Nanobody mutations against a Dyadobacter MORN repeat variant

The target was a MORN repeat variant from Dyadobacter, possibly a single domain of it.

Target sequence: MKRYHLVFIFLLSLAENAFGQSAALFFQSADIGNARTDSSIRDVWPQKFGKYMRIKYTNGDKTKILKDSVWGFRSRKGRLYRMYKGEPYQFVVKDGYIKYYYDTFALTEPTIIPVTEARYSATLDSPIVFSKKKARRK

Starting nanobody, numbered sequentially like the target: QVQLVETGGGLVQPGGSLKLSCAASGSILDFIAVGWYRQAPGKQRELVATMRVDGVTNSEDSVKGRFTISRDNAKNTVYLQMNSLKPEDTAVYYCNALRVRYTLPEYWGQGTQVTVSS

Computed backbone of the complex, before any changes:
Amino acid sequence: MKRYHLVFIFLLSLAENAFGQSAALFFQSADIGNARTDSSIRDVWPQKFGKYMRIKYTNGDKTKILKDSVWGFRSRKGRLYRMYKGEPYQFVVKDGYIKYYYDTFALTEPTIIPVTEARYSATLDSPIVFSKKKARRK
Amino acid sequence: QVQLVETGGGLVQPGGSLKLSCAASGSILDFIAVGWYRQAPGKQRELVATMRVDGVTNSEDSVKGRFTISRDNAKNTVYLQMNSLKPEDTAVYYCNALRVRYTLPEYWGQGTQVTVSS
Repeated sequence: MKRYHLVFIFLLSLAENAFGQSAALFFQSADIGNARTDSSIRDVWPQKFGKYMRIKYTNGDKTKILKDSVWGFRSRKGRLYRMYKGEPYQFVVKDGYIKYYYDTFALTEPTIIPVTEARYSATLDSPIVFSKKKARRK
Repeated sequence: QVQLVETGGGLVQPGGSLKLSCAASGSILDFIAVGWYRQAPGKQRELVATMRVDGVTNSEDSVKGRFTISRDNAKNTVYLQMNSLKPEDTAVYYCNALRVRYTLPEYWGQGTQVTVSS
């Protein structure tokens, strides 16, 4: 009872700073920044090898959905990812472009294989390419 | 930290127009989305309109066709053109911006009052 009571109080009194970045699925790019995301999701991550996204709900239930069924996701730690050709790309917005990093999204350690150059897209739905110039042409 | 400052609120009669401005202390091209929310007395804050960094806009059904969100990238300013104003549009209007870095930090202005009354 204290644990659940504390969680409810914490969500009501402190959640605006700590829990406003909860995990989310984005089935389309328009879902980013939208209040319509499913608040029952506790964690979302892609399988490292395989076709599925894994979902853990706040009630402890687990399910999976196809990677191809989502545009992207927000991890439990609040990081934003676009799913592109089966791979999670963490991204930022800079100078009007979507800038992507090779992401070693894993529960433990990043992949040793380095990504030496950033990737870009002009829109959230356009191809990810190696330069800003190529992004504009797409 | 990014600061957002709203201006352009005021008192207008029904059917009138106002243009709100939101000046950002930094480049608005670094935001994934900017937008406007409003809060009427005794109500929860609600979304009015948003614009993504790629120009895609979205607005609530109650304001579609009457309100237009736009931006001036050189001035780092976001606008809300409000036409055909109704008494139910009376609220404090807040500018909002979302950045994407490692997380999704959110910024809010102080708000500007819009009052539509005869």

All structures and binding effects here were inferred by computation rather than observed.

1. The mutant with L29S and L98F had lower predicted affinity than the starting design. The binder's Leu29, in CDR1, had packed against the target's Asp95–Gly96 loop and made a backbone hydrogen bond with Gly96, while its Leu98, in CDR3, had only grazed target Gly33. The mutant could not be placed reliably, and neither mutation could be blamed individually.

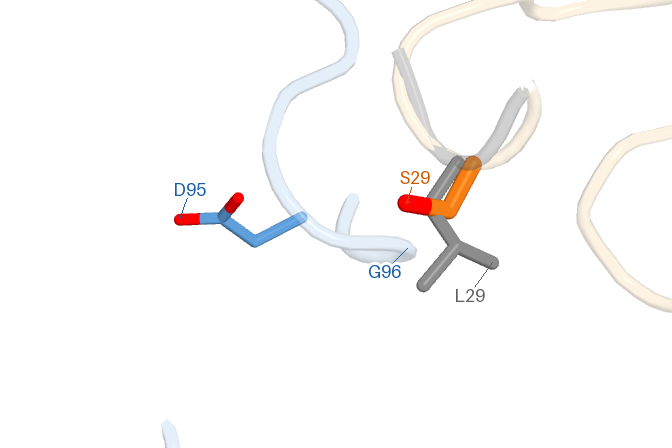
L29S near target Asp95 and Gly96, with the mutant laid onto the earlier pose, the old side chain gray, the new one orange and target residues blue. Each close-up shows one of several predicted models, with close polar atoms joined by dashes; the text follows the consensus of the predictions, so the two can differ.

2. D30K lowered the binder's predicted affinity. Asp30, in CDR1, had formed a salt bridge with target Lys94 and a hydrogen bond to the backbone of target Asp95. The mutant's position was uncertain, but putting a positive charge beside Lys94 plausibly turned attraction into repulsion.

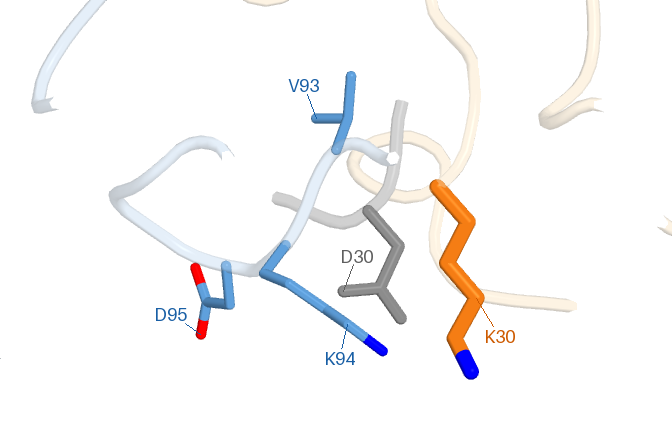
D30K with target Val93, Lys94 and Asp95.

3. Binding was modelled for P105T, which helped and was carried forward. Neither proline nor threonine at this CDR3 position kept steady contact with the target, and the binder's Val100 lost its packing on target Val93. Removing proline may have relaxed the loop, but the contacts did not explain the gain.

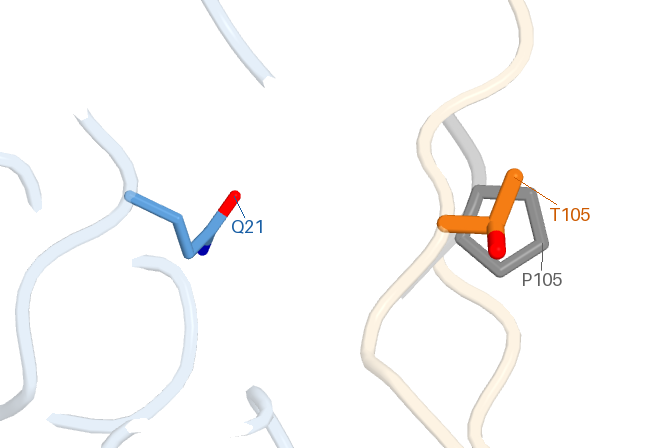
P105T with target Gln21.

4. In the predictions, F31K appeared to compromise binding relative to the best design so far. Phe31, in CDR1, had only brushed target Val93. Lysine made no lasting contact, and the nanobody bound in a different pose, so the aromatic ring may have mattered mainly for shaping the loop.

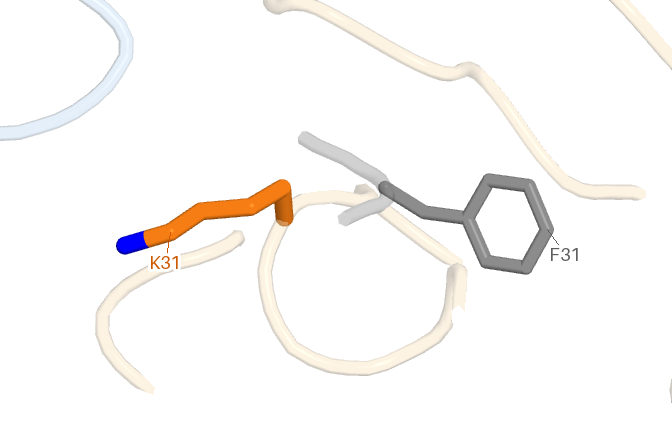
F31K, with the old binder laid onto the new pose and no target residue close enough to draw.

5. For R99L, predicted affinity was similar to that of the best design so far, and the mutation was not kept. The pose shifted, but neither side chain at this CDR3 position engaged the target consistently, which probably explained why losing the charge mattered little.

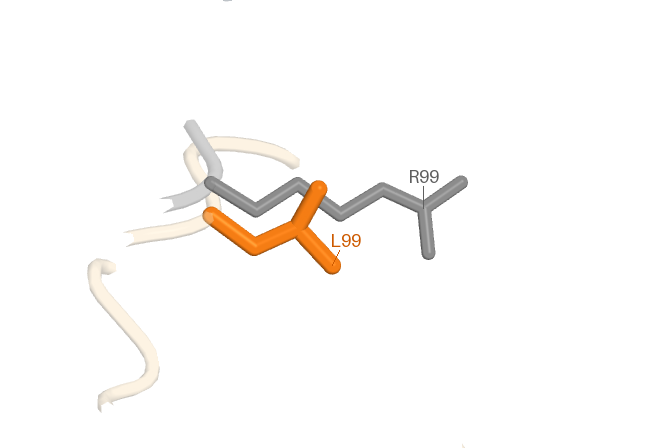
R99L, with no target residue close enough to draw.

6. I32L raised predicted affinity and joined P105T in the best design so far. Like the isoleucine, this CDR1 leucine packed into the hydrophobic patch formed by the target's Ile32, Val93 and Leu124. The contacts changed elsewhere: the binder's Tyr102 gained backbone hydrogen bonds with target Leu80 and Phe91 and packed on Gln90, although binder Arg52 came off target Leu124. Moving the side chain's branch point may have let CDR3 settle against the target's strands.

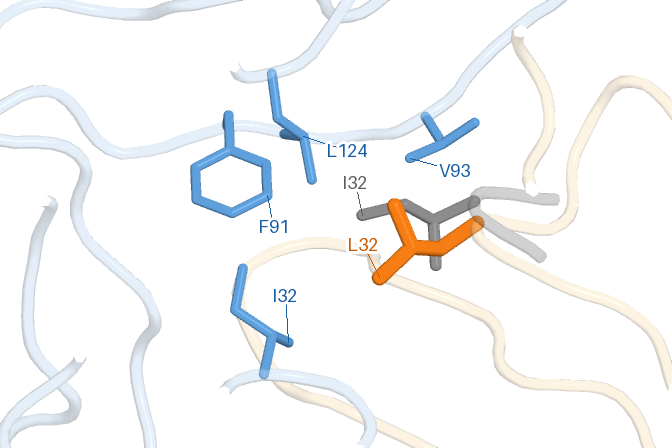
I32L with target Ile32, Phe91, Val93 and Leu124.

7. Binding was computed for L32W with E106H, a pair that hurt it badly. The binder's Leu32 had sat in the hydrophobic patch, whereas its Glu106, in CDR3, had hardly reached target Phe19. No dependable pose emerged. Tryptophan may have been too bulky for a site that suited leucine, though the two mutations were not separated.

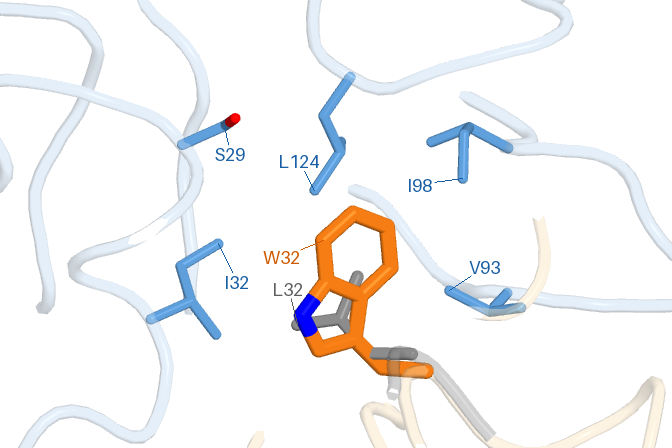
L32W with target Ser29, Ile32, Val93, Ile98 and Leu124.

8. L29A appeared to weaken modelled binding. Alanine kept the backbone hydrogen bond with target Gly96 and the packing on Asp95, but lost the packing on Gly96 and the backbone bond with Asp95. The pose shifted, bringing the binder's Asp30 near the like-charged Asp95, and its Tyr102 lost the contacts gained with I32L. That wider rearrangement may have cost more than the smaller side chain itself.

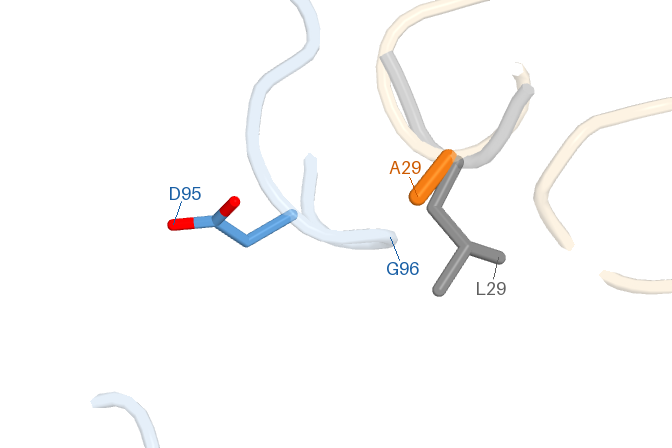
L29A with target Asp95 and Gly96.

9. D30F had far lower predicted affinity than the best design so far. Phenylalanine still packed against target Lys94, but could supply neither the salt bridge nor the hydrogen bond to the Asp95 backbone. The binder's Tyr102 also lost its packing on target Gln90. Together with D30K, this suggested that the carboxylate was what counted.

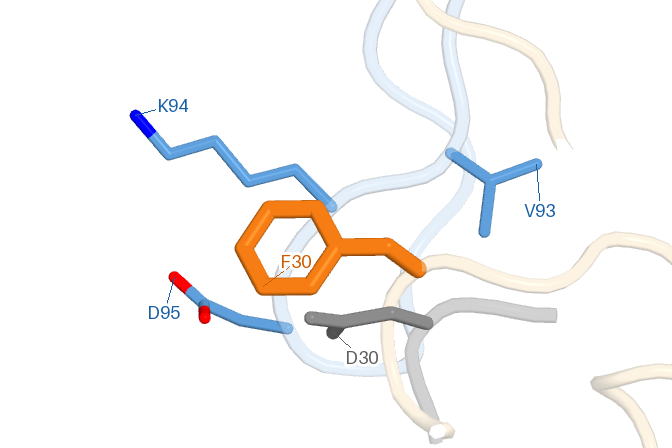
D30F with target Val93, Lys94 and Asp95.

10. Combining L29Y and E106W sharply lowered predicted affinity. Tyrosine preserved leucine's packing on target Asp95 and Gly96 and the backbone bond with Gly96, but lost the one with Asp95, and binder Asp30 again lay close to that negative residue. Trp106 packed on target Gly33, where glutamate had only skimmed Phe19. These modest changes did not account for so large a drop or single out either mutation.

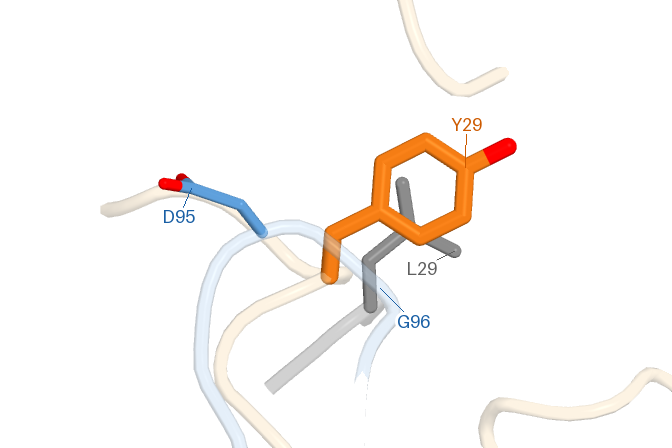
L29Y with target Asp95 and Gly96.

11. Binding was modelled for Y102W with E106H, and the combination hurt it. The binder's Tyr102 had made backbone hydrogen bonds with target Leu80 and Phe91 while packing on the target's Gln90, Phe91, Val92 and Tyr101. Tryptophan reached target Ile112 and kept the rest, except for both the bond and the packing with Phe91. His106 merely grazed target Gly33. The larger ring may have loosened the strand pairing, but E106H could also have contributed.

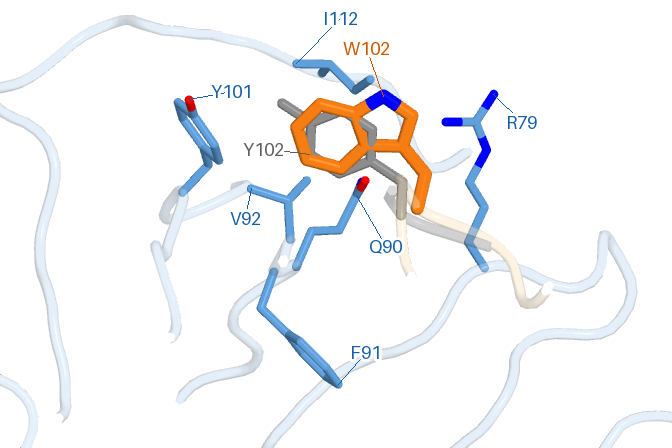
Y102W with target Arg79, Gln90, Phe91, Val92, Tyr101 and Ile112.

12. R101E with L104F appeared to boost predicted binding, and both CDR3 mutations were carried forward. Leu104 had packed on target Phe19, whereas Phe104 lay against target Arg74 and Leu80 and made a backbone hydrogen bond with Gly78. Glu101, like the arginine, made only glancing contact near target Val92.

The pose shifted too. In CDR2, Val53 gained packing on target Ile98 and a backbone hydrogen bond to Arg137, while Arg52 regained target Leu124 but lost its salt bridge with Asp125. The binder also gave up Leu29's backbone bond with Asp95 and Val100's packing on Phe91. An aromatic ring suits an arginine and leucine surface, and glutamate might suit this generally basic target, but neither mutation was tested alone.

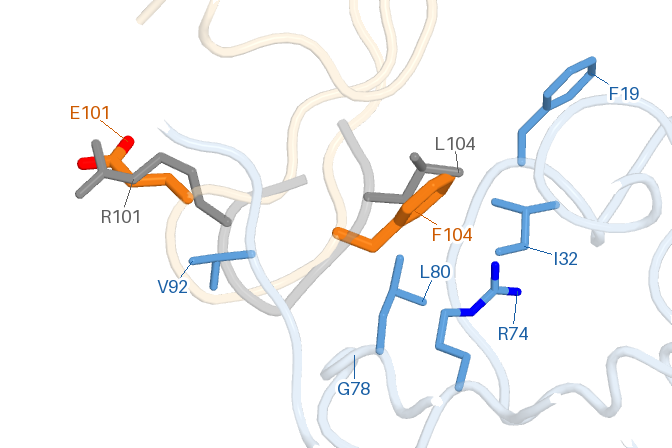
L104F and R101E with target Phe19, Ile32, Arg74, Gly78, Leu80 and Val92.

13. D30K, now on this background, had far lower predicted affinity than the best design so far. Lysine only brushed target Val93, losing all of aspartate's interactions with Lys94 and Asp95. The binder's Tyr102 also lost hydrogen bonds it had by then formed with target Arg79 and the Thr111 backbone. This reinforced the inference that Asp30 anchored the pose.

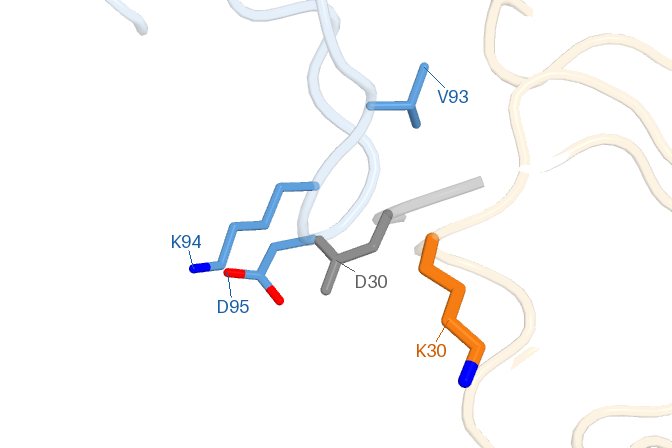
D30K with target Val93, Lys94 and Asp95.

14. L29S on its own left predicted affinity about unchanged and was not kept. Serine retained the packing on target Asp95 and the backbone bond with Gly96, although it no longer packed on Gly96 and binder Asp30 drew near Asp95. Leucine's bulk therefore seemed dispensable here. Because the background had changed, this did not prove that L98F caused the loss in the first mutant.

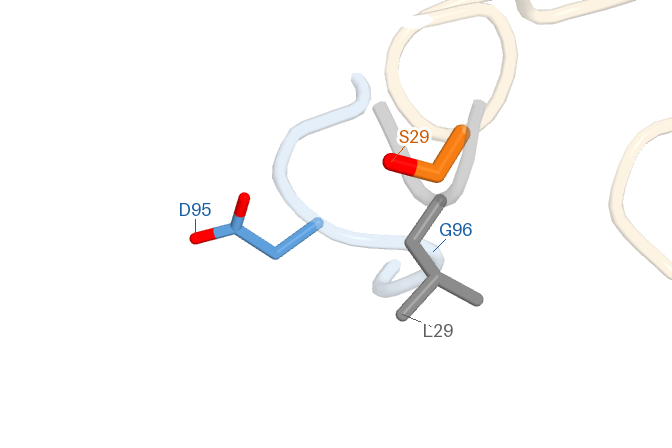
L29S with target Asp95 and Gly96.

15. Binding was computed for V53F, which hurt it greatly. Val53, in CDR2, had nestled against target Val93, Gly96 and Ile98. Phenylalanine kept Val93 and Ile98 and reached Ala122, but lost Gly96 and the backbone bond to Arg137. The binder's Asp54 lost its hydrogen bond to the target's Leu124 backbone, and its Tyr102 lost those to Arg79 and Thr111. The ring probably needed more room than the site offered.

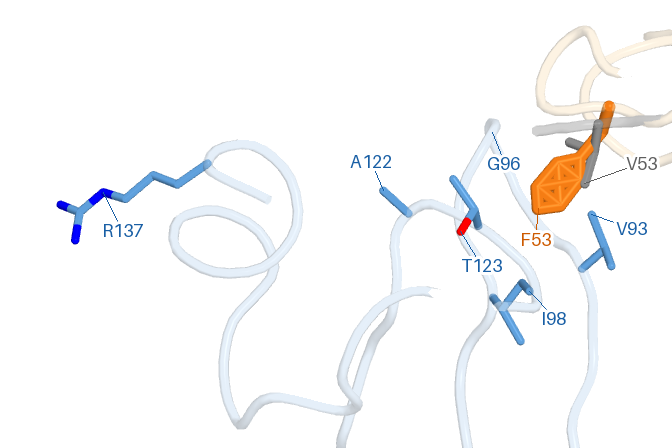
V53F with target Val93, Gly96, Ile98, Ala122, Thr123 and Arg137.

The best design overall carried I32L, R101E, L104F and P105T. It was predicted to bind far better than the start, with moderate confidence in the modelled interface.

Final sequence: QVQLVETGGGLVQPGGSLKLSCAASGSILDFLAVGWYRQAPGKQRELVATMRVDGVTNSEDSVKGRFTISRDNAKNTVYLQMNSLKPEDTAVYYCNALRVEYTFTEYWGQGTQVTVSS

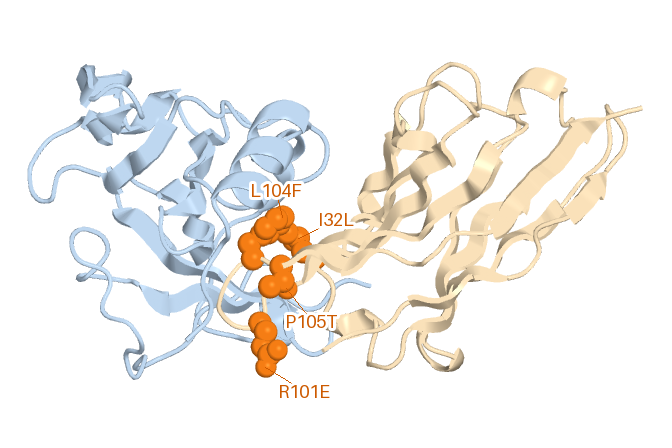
The final complex, with the target pale blue, the binder pale orange and side chains that differ from the start as orange spheres.

Against this target, the predictions favored aspartate at binder position 30, facing target Lys94, and compact aliphatic side chains around target Val93: leucine at 32 and valine at 53. The binder's Arg52 and Asp54, never mutated, added hydrogen bonds to target Ser29 and Leu124. Position 29 bonded to target Gly96 through its backbone and tolerated serine in the final background, although alanine had fared worse earlier.

In CDR3, the favored design paired the Val100 backbone with target Val93 and set Tyr102 against target Arg79 and Gln90. It had threonine at 105 and, as a pair, glutamate at 101 and phenylalanine at 104, the ring lying on target Arg74 and Leu80. The predictions disfavored losing the acid at 30, lysine at 31 and an aromatic ring at 53. Larger rings at 29, 32 and 102 also looked risky, but each came with a mutation at 106, so their individual costs remained uncertain.